# Shaping a nanobody against a cupin protein

A tryptophan sits in a loop of the target, a cupin domain-containing protein from Actinomycetes, offering a broad aromatic surface. The same site includes a stretch rich in alanine and proline, an aspartate, and a histidine on another loop.

The target sequence is: MQITRSSVATVKGPADWFTGDVYIDAVAAAPDPSRVSANLVHFMPGARTHWHRHPLSQTVFVTEGVGLCQRRGGPVEVIRPGDRVLFEAYEEHWHGAAPDRLMVHLAINEGDEHHAVVHWGEPVTDDEYRAEPAG

The binder is a nanobody, and its starting sequence is: QVQLVESGGGLVQPGGSLRLSCAASGFTFGFYNMNWYRQVPGQGLEWVTSIDVLGDTYYADSVKGRFTVSRDNPKSTVSLQMNSLKPEDTGVYYCMARNWLSSDDKHWGQGTQVTVSS

The two are predicted to dock like this:
Amino acid sequence: MQITRSSVATVKGPADWFTGDVYIDAVAAAPDPSRVSANLVHFMPGARTHWHRHPLSQTVFVTEGVGLCQRRGGPVEVIRPGDRVLFEAYEEHWHGAAPDRLMVHLAINEGDEHHAVVHWGEPVTDDEYRAEPAG
Amino acid sequence: QVQLVESGGGLVQPGGSLRLSCAASGFTFGFYNMNWYRQVPGQGLEWVTSIDVLGDTYYADSVKGRFTVSRDNPKSTVSLQMNSLKPEDTGVYYCMARNWLSSDDKHWGQGTQVTVSS
């Protein structure tokens, strides 16, 4: 049993993967031989991932604020604390904060046998981001 | 340039101790899980131990209780204290860094020889 106290430094998410300001805390770091990782991801208002997909799956669990997510070809969906989103293998998607609210979620990722976790695509455009959410 | 340089290997008698060190440069050390692997004569590459970006430690069953991994992020180093060494611990020990956010981003050191014999 190992207890890590909350003194680990927060990392700013790189612009190659995110639009807007995103900050990331490690929760499970997927060291060898494990291929499972988890992060607490803090999206400032308007911030979001680029379009991306996973060779396996990604699970997102919302802990704070108001988020948005979308799969390629689907509508923008609103996500709130307590909601869980499963992005299936190779399903292109994005997620982020609403325009006027921050959002925090736990992300659980799985690496394949070659340690590939994610394939990053293009930024989510303002028009895509501002599309009217379903519901 | 990314570099990982291992040191501290040598010849030691069974039951002895060695401390390996791996000095890293050319990347942001705190973004990387640090790993020790070994190439054992007549066997493939074997995972030995890891220390992640949170400081949590992980050990192969064959080394639990005998080996201790640690990291010093300000100095960009990872260390492996090896106690109660056995002849089967003989091999070339490699340091490997893997980005915790992008696990296909990895770097290997050149290795350091550890020989346990009487």
């Amino acid at each position: 049993m190992q207890i890590t106290r909350s003194s680990v430094a927060t990392v700013k998410g790189p612009a190659d993967w995110f639009t807007g300001d995103v900050y990331i805390d490690a929760v499970a770091a997927a060291p060898d031989p494990s291929r499972v990782s988890a992060n607490l991801v803090h999206f400032m208002p308007g911030a979001r991932t680029h379009w991306h997909r996973h060779p396996l799956s990604q699970t997102v669990f919302v802990t704070e604020g108001v988020g948005l997510c979308q799969r390629r070809g689907g509508p923008v969906e609103v996500i709130r604390p307590g909601d869980r989103v499963l992005f299936e293998a190779y399903e292109e998607h994005w997620h982020g904060a609403a325009p006027d609210r921050l959002m925090v979620h736990l992300a659980i990722n799985e690496g394949d046998e070659h340690h590939a976790v994610v394939h990053w695509g293009e930024p989510v455009t303002d028009d895509e981001y501002r599309a009217e959410p379903a519901g | 340039q990314v570099q990982l340089v291992e040191s501290g290997g040598g010849l030691v008698q069974p039951g002895g101790s060695l401390r390996l060190s791996c000095a890293a440069s050319g990347f942001t050390f705190g973004f990387y899980n640090m790993n020790w692997y070994r190439q054992v004569p007549g066997q493939g590459l074997e995972w030995v131990t890891s220390i992640d970006v949170l400081g949590d430690t992980y050990y192969a069953d064959s080394v639990k209780g005998r080996f201790t991994v640690s990291r010093d992020n300000p100095k960009s180093t990872v260390s492996l204290q090896m106690n109660s060494l056995k002849p089967e611990d003989t091999g070339v020990y490699y340091c490997m860094a893997r980005n915790w956010l992008s696990s296909d981003d990895k770097h290997w050191g050149q290795g350091t020889q550890v020989t346990v014999s009487s």

Every structure and every effect on binding described here is a computed estimate, plausible perhaps, but never measured. Residues are numbered sequentially along each chain, without an antibody numbering scheme. Each trial mutates the incumbent, the best design so far, within its binding loops: CDR1, CDR2 and CDR3.

## Trial 1: Position 50

The binder's serine 50 changes to tyrosine. This CDR2 serine rests against target Pro31 and hydrogen-bonds to the backbone of target Asp32. The predicted effect is negative, so the starting design remains the incumbent. The variant cannot be placed reliably on the target, perhaps because a large ring does not fit so close to the target's backbone.

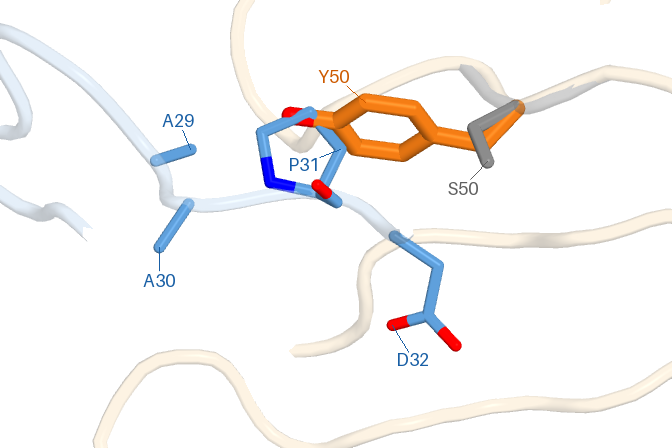
Serine 50 to tyrosine, laid onto the earlier pose near target Pro31 and Asp32, with the old side chain gray, the new one orange and target residues blue. Only one of the repeated predictions is pictured each time, with dashes for its possible hydrogen bonds; the description keeps to bonds found in a majority of the models.

## Trial 2: Position 101

In CDR3, the mutation is leucine 101 to phenylalanine, replacing a side chain that lies against target Trp17. By the model, this variant is less likely to bind, and it is dropped. No dependable pose emerges. Pairing two aromatic rings can be favorable, but the flat, rigid phenylalanine may fit this spot less well than leucine.

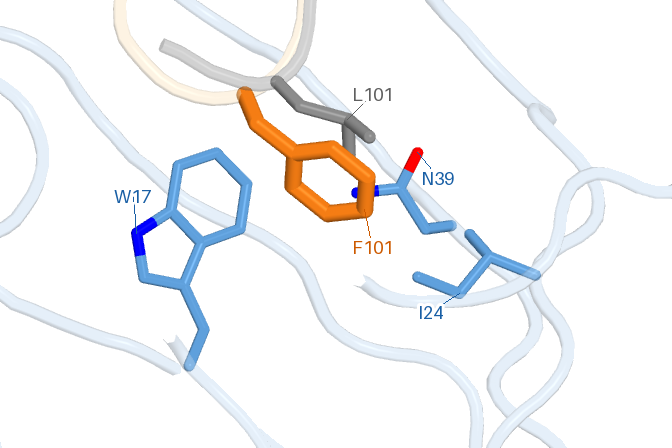
Leucine 101 to phenylalanine, with target Trp17, Ile24 and Asn39.

## Trial 3: Position 101

The same contact with target Trp17 is altered by changing leucine 101 to tyrosine. The predicted effect is again negative, and leucine stays. The binding geometry is uncertain here too. Adding a hydroxyl does not rescue the ring, which suggests a problem of size or shape.

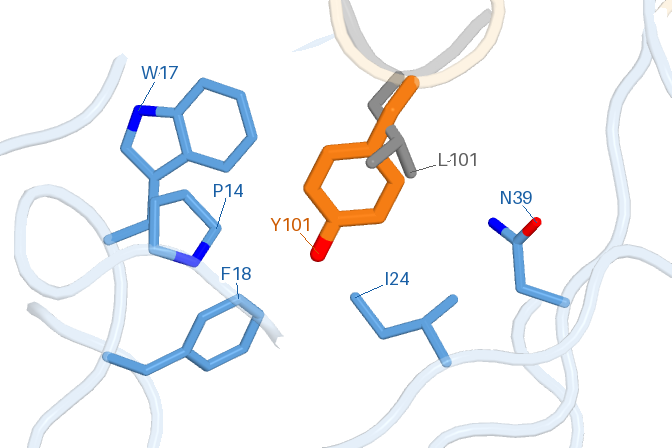
Leucine 101 to tyrosine, with target Trp17, Phe18, Ile24 and Asn39.

## Trial 4: Position 56

This trial changes aspartate 56 to glutamine in CDR2. The aspartate touches target Gln2 and hydrogen-bonds to target Thr4. The model finds the variant more likely to bind, and it becomes the incumbent.

Gln56 only grazes those two residues, while binder Trp100 gains contact with target Val11 and Asp25. The local contacts do not explain the gain. One possibility is that a neutral amide costs less than a charged carboxylate to draw partly out of water.

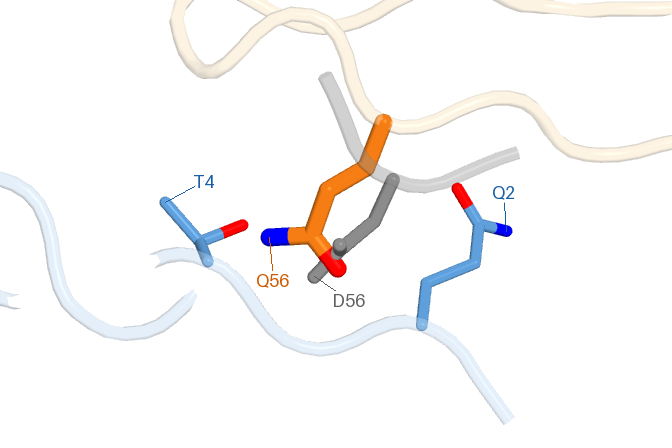
Aspartate 56 to glutamine, with target Gln2 and Thr4.

## Trial 5: Positions 101 and 103

Two mutations come together: leucine 101 to aspartate and serine 103 to threonine. In the incumbent, the leucine touches target Trp17 and Ile24, while the serine lies against target His115 and hydrogen-bonds to its backbone. The predicted effect is strongly negative, and neither is kept.

Asp101 forms a hydrogen bond with target Asn109, and Thr103 meets target Ala116. Binder Asn33 loses its bond to the backbone of target Ala29. Putting a charge beside a hydrophobic patch is a likely cost, although the threonine may share the blame.

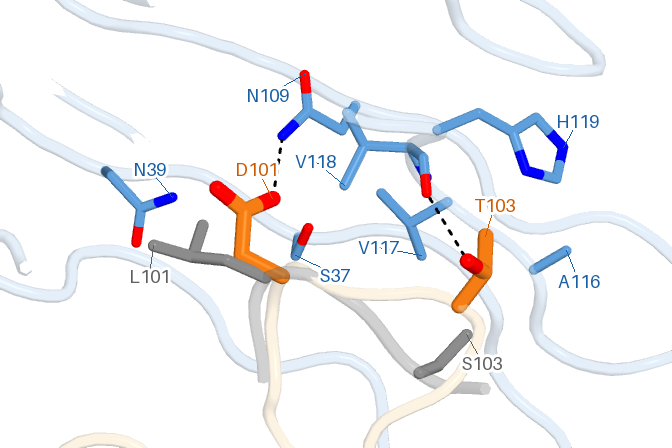
Serine 103 to threonine and leucine 101 to aspartate, with the old binder laid onto the new pose near target Asn109 and Ala116.

## Trial 6: Positions 57, 98, 101 and 103

The mutations are threonine 57 to aspartate, arginine 98 to lysine, leucine 101 to tyrosine and serine 103 to glycine. The threonine's backbone bonds to target Gln2, and the arginine forms a salt bridge with target Asp32. Both arginine and serine touch target His115, while the leucine meets target Trp17 and Ile24. Binding becomes less likely, by the model, and the incumbent stands.

Asp57 and Lys98 preserve the backbone bond and salt bridge, and Tyr101 extends to target Asn39 and Trp120. However, Gly103 hardly reaches the target, and binder Asn35, Tyr37 and Trp47 stop packing against target Asp32. These losses may outweigh the tyrosine's wider reach, but no single cause is isolated.

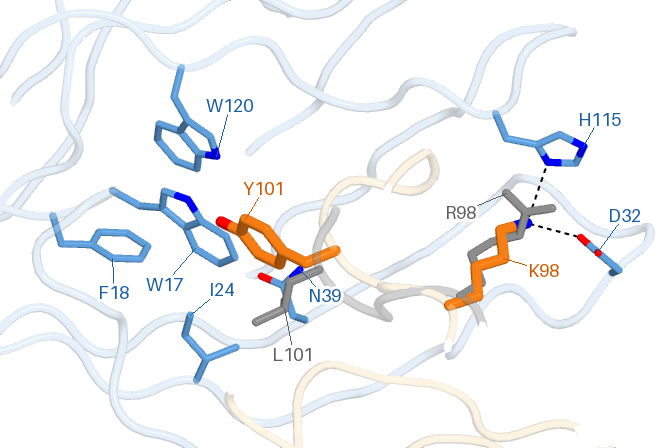
Leucine 101 to tyrosine and arginine 98 to lysine, with target Trp17, Asp32, His115 and Trp120.

## Trial 7: Position 56

Changing glutamine 56 to tyrosine replaces a side chain that skims target Gln2 and Thr4. The predicted effect is negative, so glutamine is retained. Tyr56 lies against both residues and hydrogen-bonds to the backbone and side chain of target Thr4. These contacts do not account for the result, yet both aspartate and tyrosine bond to that threonine and both trail glutamine. An extra hydrogen bond need not be a gain.

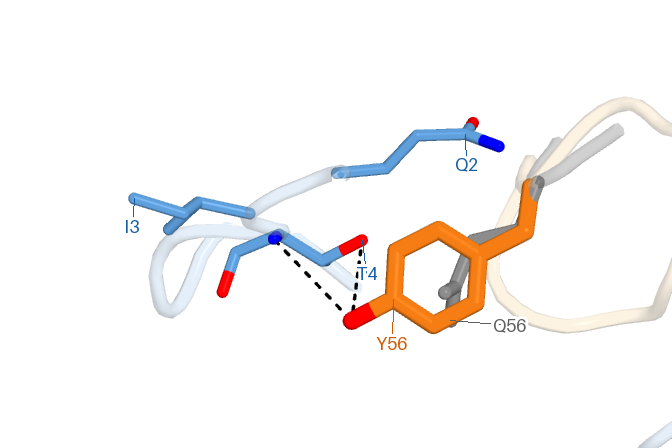
Glutamine 56 to tyrosine, with target Gln2, Ile3 and Thr4.

## Trial 8: Positions 35, 50, 57 and 104

This set comprises asparagine 35 to valine, serine 50 to tyrosine, threonine 57 to serine and aspartate 104 to glycine. Binder Asn35 and Ser50 contact target Asp32, and binder Thr57 bonds to target Gln2. Binder Asp104 touches target Ala116 and shares a backbone hydrogen bond with target His115.

The model makes this variant far less likely to bind, and it is discarded. There is no trustworthy pose to inspect. Tyr50 is unfavorable alone in trial 1 and may contribute here, while glycine could loosen CDR3.

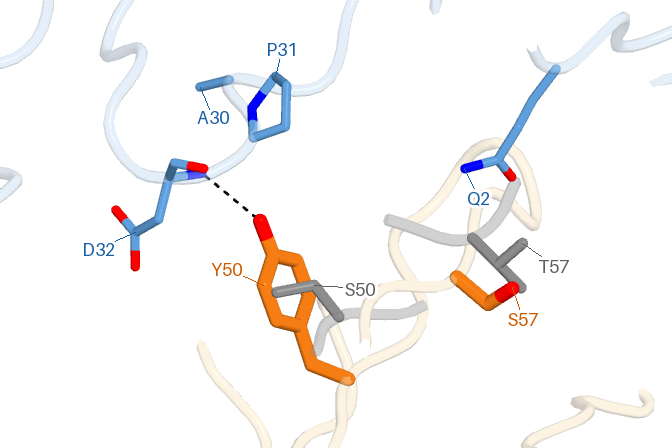
Serine 50 to tyrosine and threonine 57 to serine, with target Gln2, Pro31 and Asp32.

## Trial 9: Position 53

In CDR2, valine 53 changes to tryptophan. The valine makes only glancing contact with target Ala26 and Ala29. A large negative effect is predicted, and valine stays. The variant has no reliable placement, plausibly because the bulky indole crowds the interface. Light contact does not necessarily mean there is room to grow.

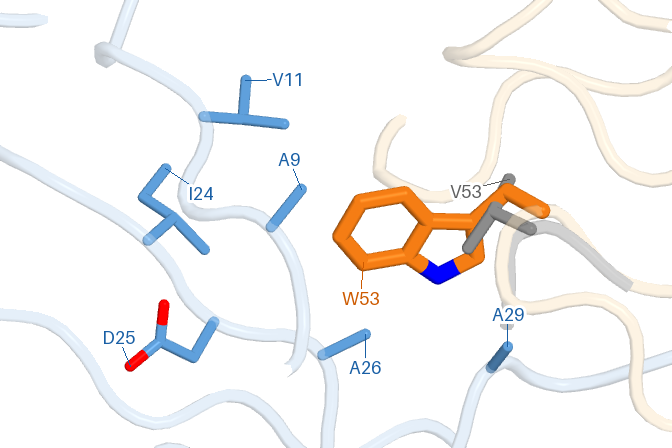
Valine 53 to tryptophan, laid onto the earlier pose near target Ile24, Ala26 and Ala29.

## Trial 10: Positions 100 and 102

CDR3 receives two mutations, tryptophan 100 to tyrosine and serine 102 to glutamine. The tryptophan spreads over target Val11, Ile24, Asp25, Ala26 and Ala29 and hydrogen-bonds to target Asn39. The serine touches target Trp17. Together they have a positive predicted effect, and both enter the incumbent.

Tyr100 keeps the hydrogen bond and sits against target Ala29, Ser37 and Asn39, while Gln102 brushes target Trp17, Val118 and Trp120. Binder Phe31 gains target Pro14 and Ile24, although binder Asn35 and Tyr37 let go of target Asp32. The smaller ring may let the loops settle differently, but neither mutation is tested alone.

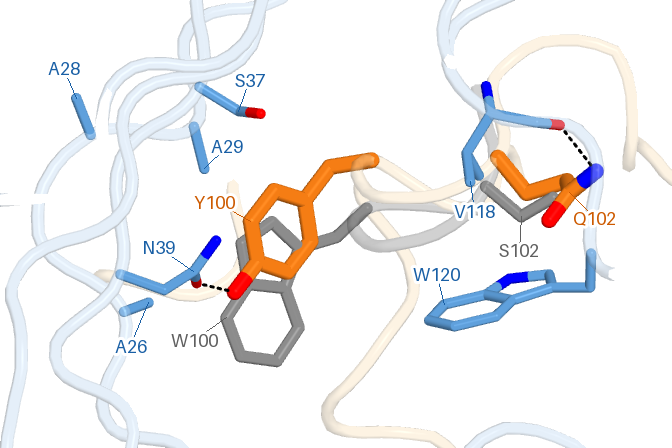
Tryptophan 100 to tyrosine and serine 102 to glutamine, with target Ala29, Ser37, Asn39 and Val118.

## Trial 11: Position 101

The mutation is leucine 101 to isoleucine, at a residue now resting on target Trp17. By the model, the design is more likely to bind, and isoleucine is carried forward. Ile101 touches target Trp17, Ile24 and Asn39, and its binder neighbors Tyr100 and Gln102 settle against target Ala26 and Val118, respectively. Isoleucine has leucine's size but branches closer to the backbone, so it probably improves the fit without the bulk of a ring or the cost of a charge.

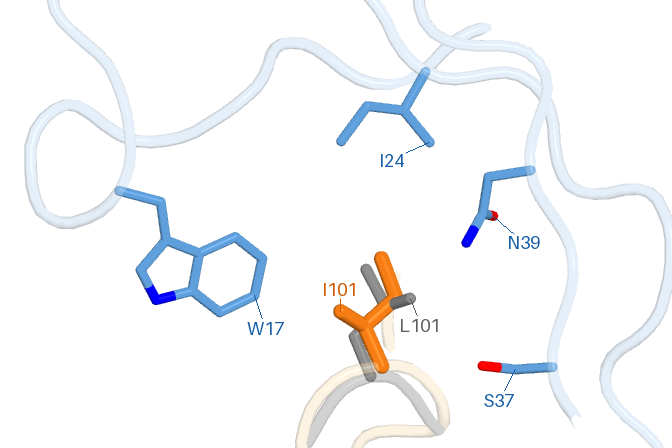
Leucine 101 to isoleucine, with target Trp17, Ile24 and Asn39.

## Trial 12: Positions 28, 33, 55 and 57

Here the mutations are threonine 28 to glycine, asparagine 33 to tryptophan, glycine 55 to asparagine and threonine 57 to proline. Binder Thr28 and Gly55 graze target Val11 and Gln2, respectively. Binder Asn33 bonds to the backbone of target Ala29, and the backbone of binder Thr57 bonds to target Gln2. The predicted effect is sharply negative, leaving the incumbent unchanged.

Trp33 covers target Ala29, Ala30 and Pro31 but loses the hydrogen bond. Pro57, which has no backbone NH to donate, also loses its bond, and Gly28 and Asn55 make no lasting contact. The missing bonds are a plausible cause, though the individual effects cannot be separated.

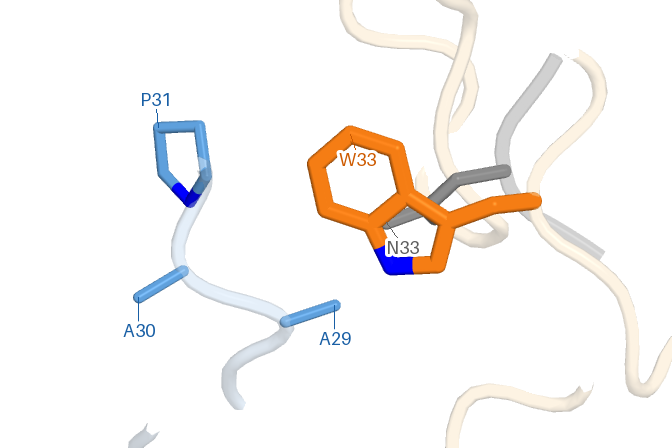
Asparagine 33 to tryptophan, with target Ala29, Ala30 and Pro31.

## Trial 13: Positions 50, 52, 99 and 103

This trial combines serine 50 to threonine, aspartate 52 to asparagine, asparagine 99 to histidine and serine 103 to leucine. Binder Ser50 and Asn99 only just reach target Pro31 and Trp17, respectively. Binder Asp52 touches target Ala29, and binder Ser103 bonds to the backbone of target His115. The predicted effect is positive, and the whole set joins the incumbent.

Thr50 now rests on target Pro31, Asn52 bonds to the backbone of target Ala29, and His99 lies against target Trp17. Leu103 trades the serine's bond for packing against target Arg35, His115 and Val117. Binder Arg98 also regains its salt bridge with target Asp32. Modestly larger side chains may fill gaps, and asparagine can donate a hydrogen bond where aspartate cannot, but the credit belongs to the group.

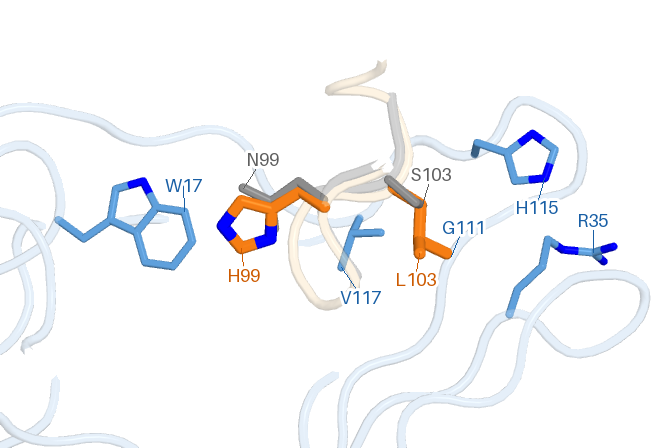
Serine 103 to leucine and asparagine 99 to histidine, with target Trp17, Arg35, His115 and Val117.

## Trial 14: Position 28

In CDR1, threonine 28 changes to isoleucine, replacing a residue in faint contact with target Val11. The predicted effect is roughly neutral, and threonine stays. Ile28 touches that valine just as lightly, so this position is probably too peripheral to benefit from added hydrophobic surface.

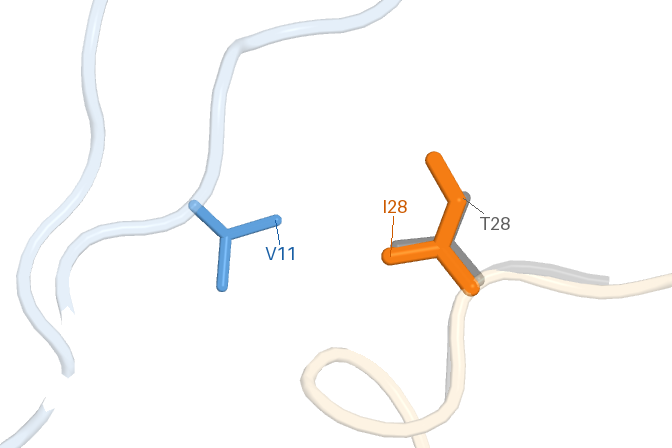
Threonine 28 to isoleucine, with target Val11.

## Trial 15: Position 103

Changing leucine 103 to phenylalanine alters the side chain lying against target Arg35, His115 and Val117. By the model, binding is about as likely as before, and the incumbent holds. Phe103 keeps those partners and adds target Val36, Ser37 and Gly111. This patch seems to accommodate a ring without rewarding it.

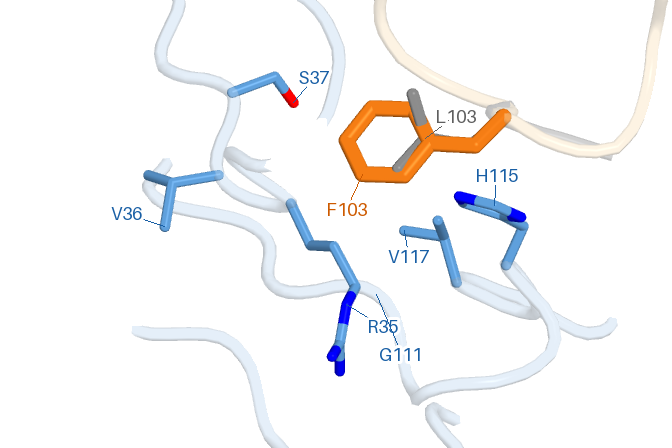
Leucine 103 to phenylalanine, with target Arg35, Ser37, His115 and Val117.

## Trial 16: Position 103

At the same patch of target Arg35, His115 and Val117, the mutation is leucine 103 to isoleucine. Essentially no change is predicted, so leucine is kept. Ile103 touches the same residues, suggesting that branching matters less here than at position 101.

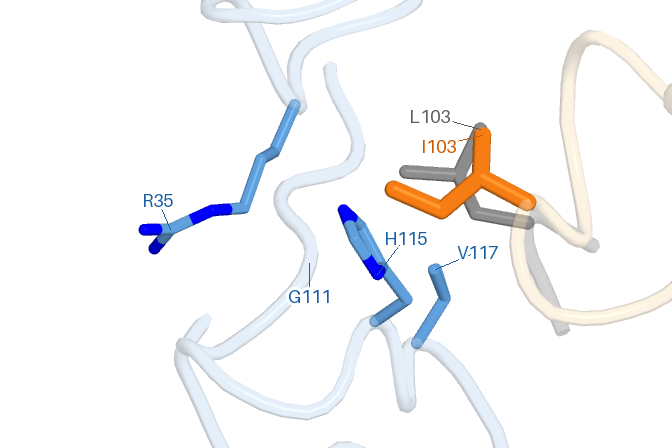
Leucine 103 to isoleucine, with target Arg35, His115 and Val117.

## Trial 17: Position 99

The binder's histidine 99, which leans on target Trp17, changes to valine. The model finds the variant much less likely to bind, and histidine remains. Val99 has no consistent contact with the target, and binder Tyr100, Ile101 and Leu103 lose target Ala26, Asn39 and Arg35, respectively. The short, branched valine may both miss the tryptophan and disturb the shape of CDR3.

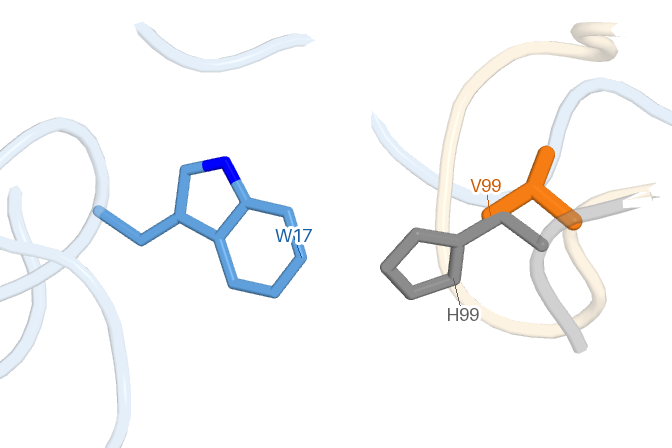
Histidine 99 to valine, with target Trp17.

## What this target wants from a binder

The best design is the incumbent from trial 13, which the model finds far more likely to bind than the start, with a confidently predicted interface. Its new residues are Thr50, Asn52, Gln56, His99, Tyr100, Ile101, Gln102 and Leu103.

Its sequence is: QVQLVESGGGLVQPGGSLRLSCAASGFTFGFYNMNWYRQVPGQGLEWVTTINVLGQTYYADSVKGRFTVSRDNPKSTVSLQMNSLKPEDTGVYYCMARHYIQLDDKHWGQGTQVTVSS

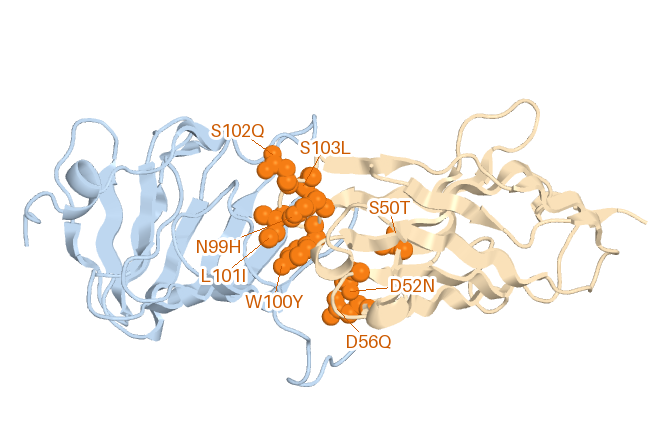
The final complex, with the target pale blue, the binder pale orange and side chains that differ from the start shown as orange spheres.

The predictions favor a CDR3 that gathers around target Trp17, with histidine at 99, a branched aliphatic side chain at 101, preferably isoleucine, and glutamine at 102. Alongside, they favor an aromatic residue at 100 that hydrogen-bonds to target Asn39, and a positive charge at 98 facing target Asp32. At 103, leucine, isoleucine and phenylalanine serve about equally.

In the other loops, the favored design lays Phe31 against target Val11, Pro14 and Ile24, and bonds Asn33 and Asn52 to the backbone of target Ala29. It sets a small residue at 50 against target Pro31, keeps the backbone of 57 bonded to target Gln2, and has a neutral amide at 56. Of the adopted mutations, only those at 56 and 101 are introduced alone.

The predictions disfavor large rings at 50, 53 and 101, tyrosine at 56 and valine at 99. With less certainty, since they are tried only in combinations, they also argue against aspartate at 101, tryptophan at 33 and proline at 57.